# A minibinder against a BrnT family toxin

The starting design is an 81-residue helical minibinder that rests against a BrnT family toxin from Acidobacteriaceae, mainly through binder helices 1 and 5.

Target sequence: MLVSSIAGVLNSAAANIYNVYTLRGQMNAVFLYHGQQFTWDLEKAATNLAKHGVAFEHACEVFFDPFVRIEDGGTDEEQREAAIGLTEDWNVLYVIHLMREGETIRIVSARIATAQERRRYEDE

Starting design: MTKEEYFIKLAKKRQKTKKEAKLKLEFIIEFFPEIEELKKIDVDNLSYDELVDKSVEIFLNNPPIAIFGLEFDKKYEKKLK

Predicted structure:
């Protein structure tokens, strides 16, 4: 199914695009936000929201913070990284993500940064 | 406090020397070759405060795409290590 080539002409400054697809029995979101494509597992997004109070749509904002800090995302394999960055409503988030083909960002988890993480963002 | 003031404070904590602030601004200029007015900036003749102010001004008026942000911070961090 060829979805991306025509949608790339749309004015990203005026519209964000949200689609859903199923792959290997898992439901995934594809969210085009300011010209950047994000993906995530819908079930994971729901559990993350219930646990941490952070929607993955809001987590996308940190990738547009010019002062975002990128750190190792833990001991997990597969190039997981953590983005520590500011949202438009002045929250500092800690966002675990993967870089995918075509420069797509897959969001794995998102939460409000701890005090120590916020200090690294602001002071270091 | 304004977002501009907050980002100036952040920039000064991350670029504590004129050399660091100059490297950051030079990287910004090189990364956005399509922005013609950036080519006119004479970075060698800017003070530390002017380098910081200009970098923040550029980011606020031309927010980078997400890919730029991630690659920029990795590159900048490597040059300092």
């Amino acid at each position: 199914m060829l979805v991306s080539s025509i949608a790339g002409v749309l004015n990203s400054a005026a519209a964000n695009i949200y689609n859903v697809y199923t792959l290997r029995g898992q439901m995934n979101a594809v969210f085009l936000y300011h010209g950047q494509q994000f993906t995530w597992d819908l079930e994971k997004a729901a559990t993350n929201l219930a646990k941490h109070g952070v929607a993955f749509e809001h987590a996308c904002e940190v990738f547009f913070d010019p002062f975002v800090r990128i750190e190792d995302g833990g001991t997990d394999e597969e190039q997981r990284e953590a983005a520590i960055g500011l949202t438009e409503d002045w929250n500092v988030l800690y966002v675990i993500h993967l870089m995918r083909e075509g420069e797509t960002i897959r969001i794995v988890s998102a939460r409000i940064a701890t005090a120590q993480e916020r200090r690294r963002y602001e002071d270091e | 406090m304004t977002k501009e003031e907050y980002f100036i404070k952040l920039a000064k904590k991350r670029q504590k020397t004129k050399k660091e602030a100059k490297l950051k601004l030079e990287f910004i200029i090189e990364f956005f070759p399509e922005i013609e007015e950036l080519k006119k900036i004479d970075v060698d003749n800017l003070s530390y405060d002017e380098l910081v102010d200009k970098s923040v001004e550029i980011f606020l008026n031309n927010p980078p795409i997400a890919i730029f942000g991630l690659e920029f911070d990795k590159k900048y961090e490597k040059k300092l290590k």

On binder helix 1, Y6, F7 and L10 cover a largely hydrophobic patch formed by target P66, F67, L86, W90 and Y121, while binder R14 hydrogen-bonds to the target backbone. On helix 5, A66 lies against target F63 and F64, L70 meets target I70, and K74 forms a salt bridge with target E81. Residues belong to the binder unless marked as the target's.

None of these binders has been made or assayed, so every structure and outcome is a computed prediction.

## Helix 5 and the surface around target R69

What follows from D to M at position 73 together with E to R at position 77?

Result: The pair is predicted to be neutral, and the starting design stays. D73 only grazes target P66 and V68, and neither M73 nor either residue at 77 holds a lasting contact, so there seems to be little at stake.

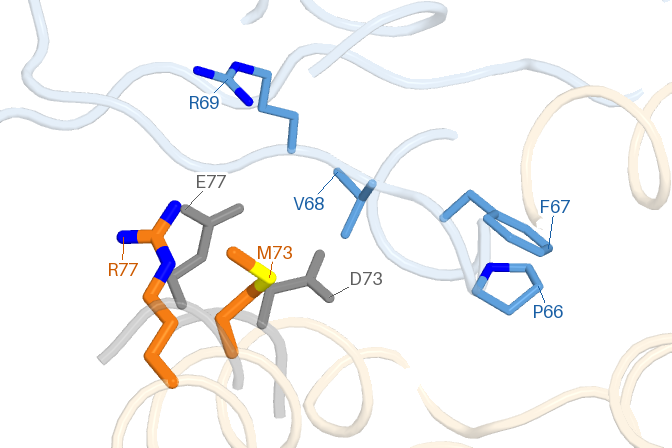
D to M at position 73 and E to R at position 77 near target P66, V68 and R69, with old side chains gray, new ones orange and target residues blue. Throughout, dashed lines are the polar contacts of just the one model drawn; a bond that most other predictions lack is treated as absent in the text.

What if E to R at position 77 comes with G to N at position 69?

Result: The modelled interface improves, and this variant becomes the best design so far. Where glycine offers no side chain, N69 hydrogen-bonds to the backbone of target F63. R77 lies against target R69 despite their like charges, and D73 gains a salt bridge to that arginine and a hydrogen bond to the backbone of target I70. The previous variant suggests that R77 is not enough, though N69 is never tried alone.

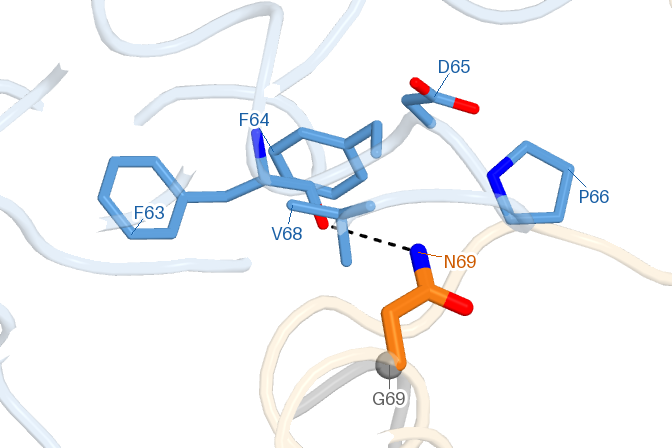
G to N at position 69, beside target F63, F64 and D65.

With N69 and R77 carried forward, how do I to Y at position 67 and R to F at position 77 fare?

Result: The modelled interface is about as good as before, and neither mutation is kept. I67 touches target Q36, whereas Y67 reaches target I70 and M99 and hydrogen-bonds to target H97. Losses may offset this: F77 finds no steady partner, and the D73 salt bridge opens.

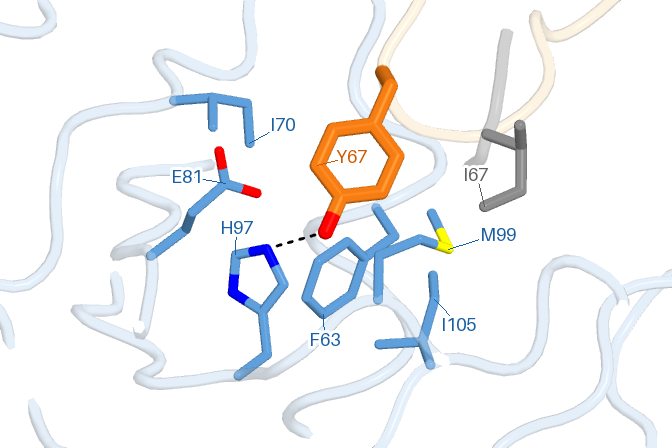
I to Y at position 67 near target I70, H97 and M99, with the old binder overlaid on the new pose.

## Helices 1 and 5 on either side of target F67

What is the effect of R to Y at position 14 with D to Q at position 73?

Result: This variant is predicted to diminish binding. R14 hydrogen-bonds to the backbone of both target F67 and Y121, but tyrosine keeps only the second bond. Uncharged Q73 trades target R69 and I70 for target P66 and V68. Either change could be responsible.

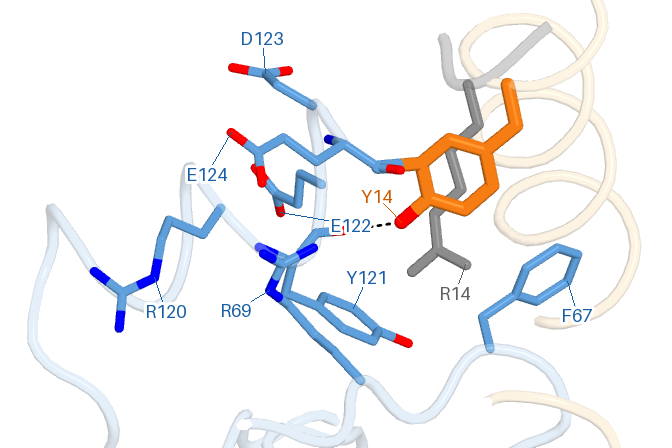
R to Y at position 14, with target F67, Y121 and E124.

How does the design respond to K to Y at position 13 and A to M at position 66?

Result: The pair is predicted to be strongly deleterious. Beforehand, K13 touches target E122 and A66 nestles against target Q36, F63 and F64. Methionine may be too large there, but the variant cannot be placed reliably, so no contacts confirm this.

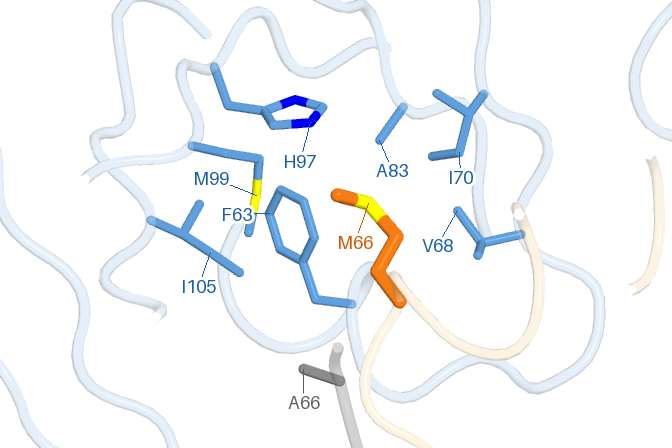
A to M at position 66, with target F63, V68 and I70.

What about R to D at position 14 alongside I to F at position 65?

Result: The modelled interface deteriorates. The binder shifts, and D14 still touches target F67 but loses both of arginine's backbone hydrogen bonds, plausibly because a short carboxylate cannot donate them. In a binder loop, I65 brushes target F64, while F65 makes no stable contact.

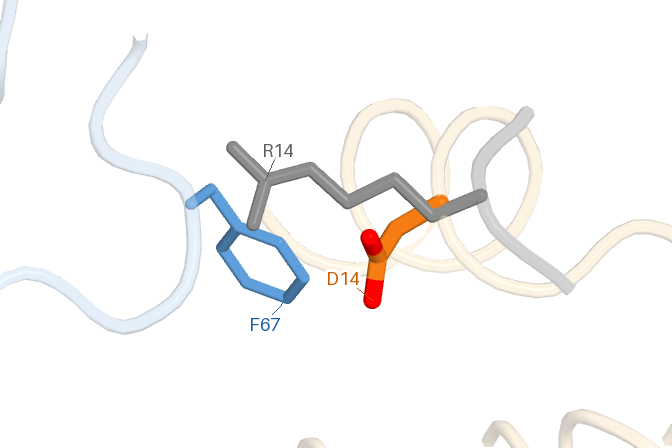
R to D at position 14 beside target F67, with the old binder overlaid on the new pose.

Where do F to V at position 7 and R to W at position 14 lead?

Result: The variant is far inferior by the score. It has no trustworthy placement, so the cause is uncertain. Valine probably cannot cover target P66, F67 and L86 as F7 does, and tryptophan is unlikely to reproduce both hydrogen bonds of R14.

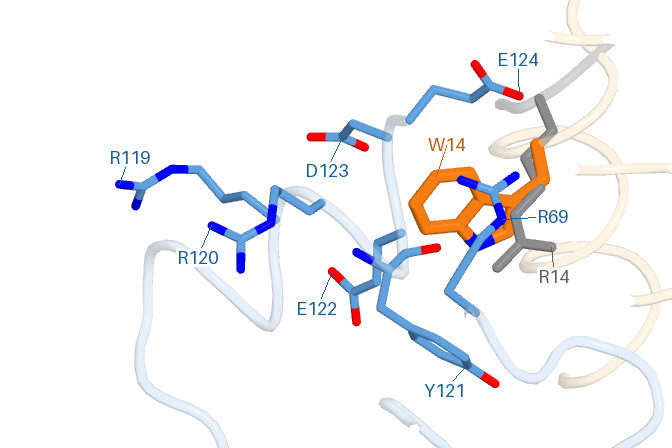
R to W at position 14, overlaid on the earlier pose near target R69, Y121 and E124.

What happens with A to I at position 11 and K to E at position 74?

Result: These mutations are predicted to impair binding. The binder moves, and I11 gains a contact with target F67 that A11 lacks in the best design so far. E74 loses lysine's packing on target I70 and its salt bridge to target E81, which may repel the new acid.

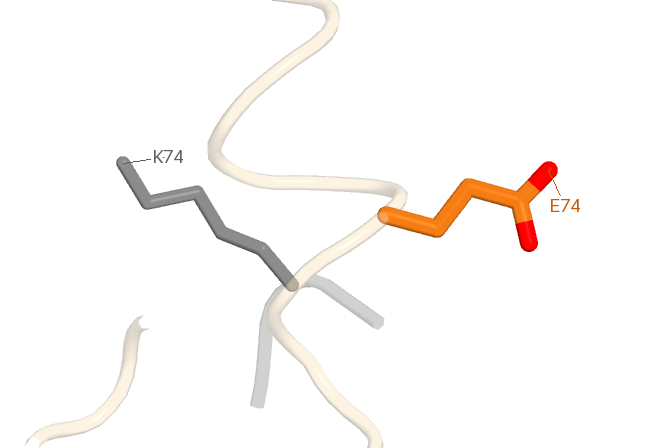
K to E at position 74, with the old binder overlaid on the new pose.

How do Y to N at position 6 and V to F at position 56 compare with the best design so far?

Result: The variant is inferior by the score. Y6 spans target L86 and W90, but the smaller N6 reaches only the tryptophan, and F7 also loses target L86. On helix 4, F56 lacks even valine's faint contact with target F67. Thinner hydrophobic coverage is a likely cause.

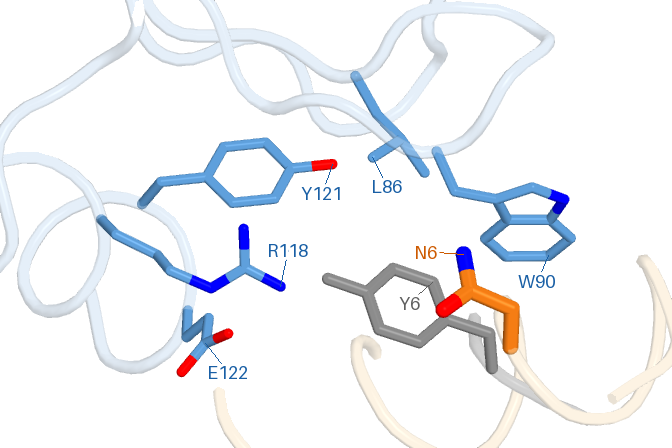
Y to N at position 6, with target L86, W90 and Y121.

What comes of D to R at position 73 plus K to P at position 74?

Result: The modelled interface deteriorates. In a shifted pose, R73 leaves target R69, takes over the salt bridge to target E81 and hydrogen-bonds to target H97. However, P74 holds no contact, and N69 loses its bond to target F63. Proline may also distort helix 5.

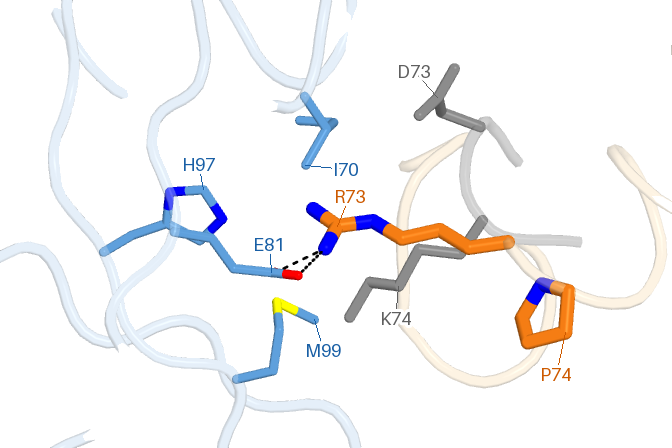
D to R at position 73 and K to P at position 74 near target I70, E81 and H97, with the old binder overlaid on the new pose.

## The patch around target W90 and the helix 5 face

What do K to F at position 3 and K to R at position 24 do?

Result: They are predicted to boost binding, and both enter the best design so far. K3 forms a salt bridge with target E88, whereas F3 lies across target L86, E88 and W90. R24, on helix 2, only skims target P66 and F67. The added aromatic packing is thus the likelier explanation, though the mutations are not separated.

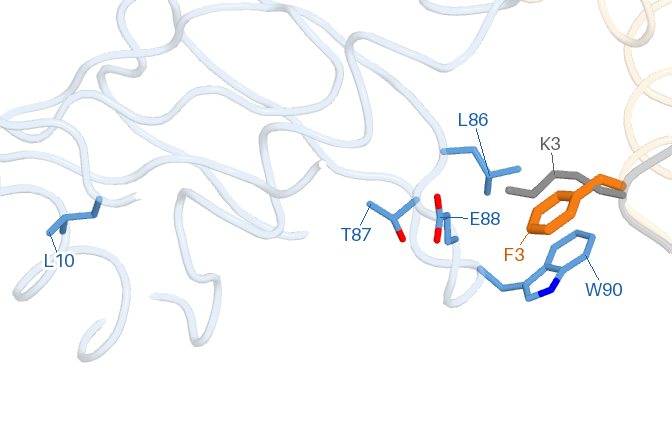
K to F at position 3, with target L86, E88 and W90.

On this background, what follows from Y to R at position 6 and F to Q at position 7?

Result: The modelled interface deteriorates sharply. The two rings cover target P66, F67, L86 and W90, which their polar replacements hardly reach. F3 also loses target E88 and W90, suggesting that the three aromatics support one another.

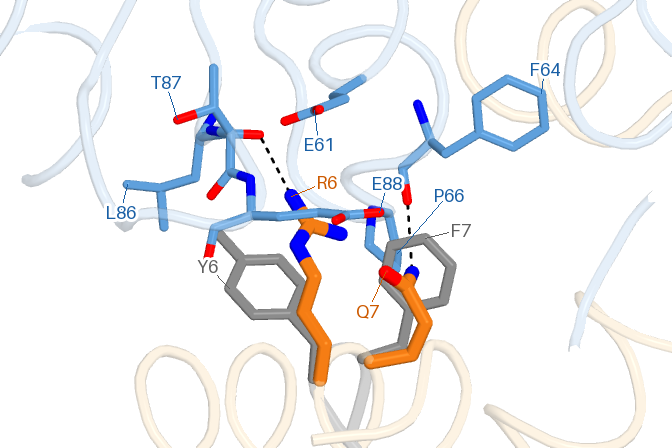
Y to R at position 6 and F to Q at position 7 near target P66 and L86, with the old binder overlaid on the new pose.

How do K to Y at position 74 and R to E at position 77 fare?

Result: They are predicted to diminish binding greatly. The mutations remove the lysine that pairs with target E81 and the arginine that now bonds to the backbone of target E124. E77 might seem a natural partner for target R69, but no dependable pose emerges to show such a pairing.

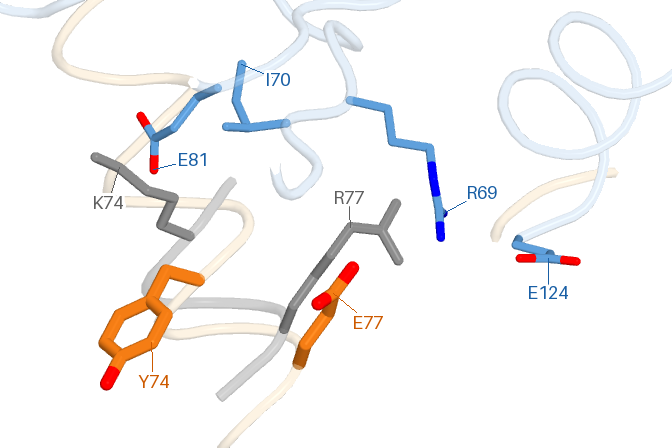
K to Y at position 74 and R to E at position 77, overlaid on the earlier pose near target R69, E81 and E124.

What is the effect of L to W at position 10 with F to Y at position 59?

Result: This variant is far inferior by the score. W10 keeps leucine's contacts with target Y121 and E122 but loses target F67, and both F3 and F7 come off target L86. Y59 meets target P66 just as F59 does, so the bulky tryptophan may be unseating helix 1.

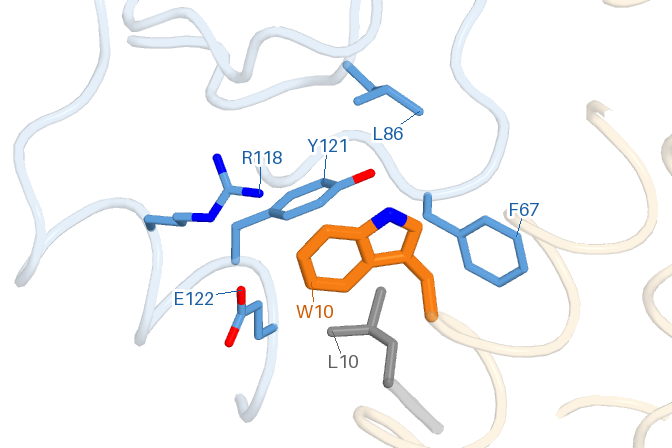
L to W at position 10, with target F67, Y121 and E122.

What about F to Y at position 7 with D to F at position 73?

Result: The pair is predicted to impair binding severely. The contacts do not explain so large an effect. Y7 retains phenylalanine's partners and adds a hydrogen bond to target D65. F73 still meets target R69 and I70, though it loses the backbone bond to the latter.

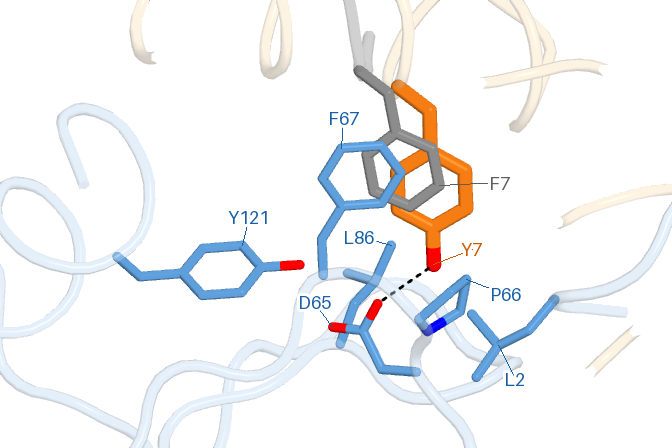
F to Y at position 7, with target D65, P66, F67 and L86.

Where do F to E at position 3 and I to L at position 67 lead?

Result: The combination is predicted to be deleterious. Like isoleucine, L67 contacts target Q36, M99, E103 and I105. E3, however, gives up the ring's packing and scarcely reaches target W90, which points to position 3 as the probable cause.

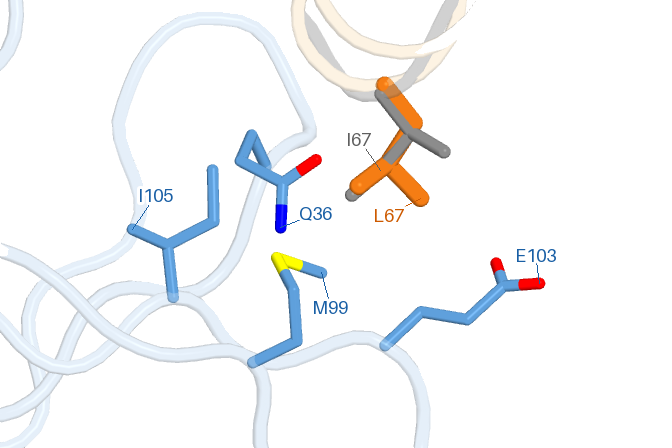
I to L at position 67, with target Q36, M99, E103 and I105.

What happens with Y to P at position 6 and K to E at position 13?

Result: They are predicted to be highly deleterious. The model cannot settle on a placement, so any explanation is tentative. Proline removes the ring that covers target L86 and W90 and may disrupt helix 1, while E13 puts an acid where lysine pairs with target E122.

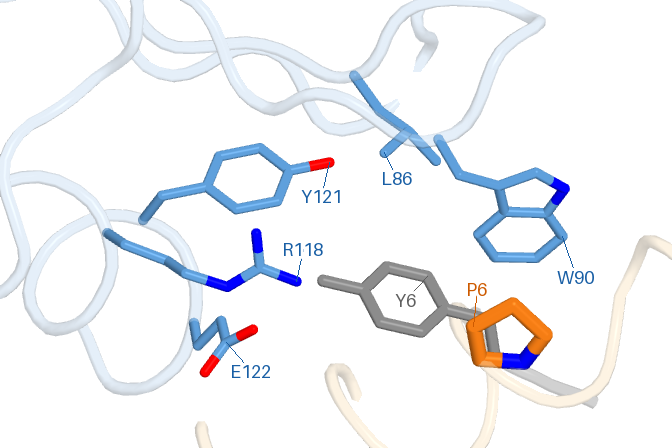
Y to P at position 6, overlaid on the earlier pose near target L86, W90 and E122.

## The whole interface

The best design overall carries K to F at position 3, K to R at position 24, G to N at position 69 and E to R at position 77. It is far superior to the start by the score, and its interface is predicted with moderate confidence.

Final design: MTFEEYFIKLAKKRQKTKKEAKLRLEFIIEFFPEIEELKKIDVDNLSYDELVDKSVEIFLNNPPIAIFNLEFDKKYRKKLK

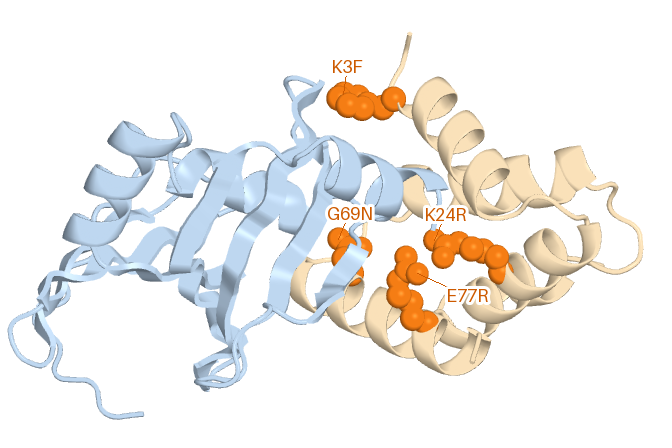
The final complex, with the target pale blue, the binder pale orange and the side chains that differ from the start as orange spheres.

Because the mutations come in pairs, preferences at single positions are inferences. On helix 1, the predictions favor aromatic F3, Y6 and F7 and a medium-sized L10 over the target's hydrophobic patch. Beside them, K13 pairs with target E122 and the long R14 donates hydrogen bonds to the target backbone.

On helix 5, they favor a small A66, a hydrophobic residue at 67, backbone-bonding N69 and D73, and a positive K74 facing target E81. Positions 67 and 77 appear to allow some variety, and the salt bridge from D73 to target R69 seems dispensable.

The predictions argue against proline in either helix, acids at 3, 13, 14 or 74, and non-aromatic replacements at 6 and 7. They also disfavor variants with extra bulk at 10 or 66, and even the one with tyrosine at 7.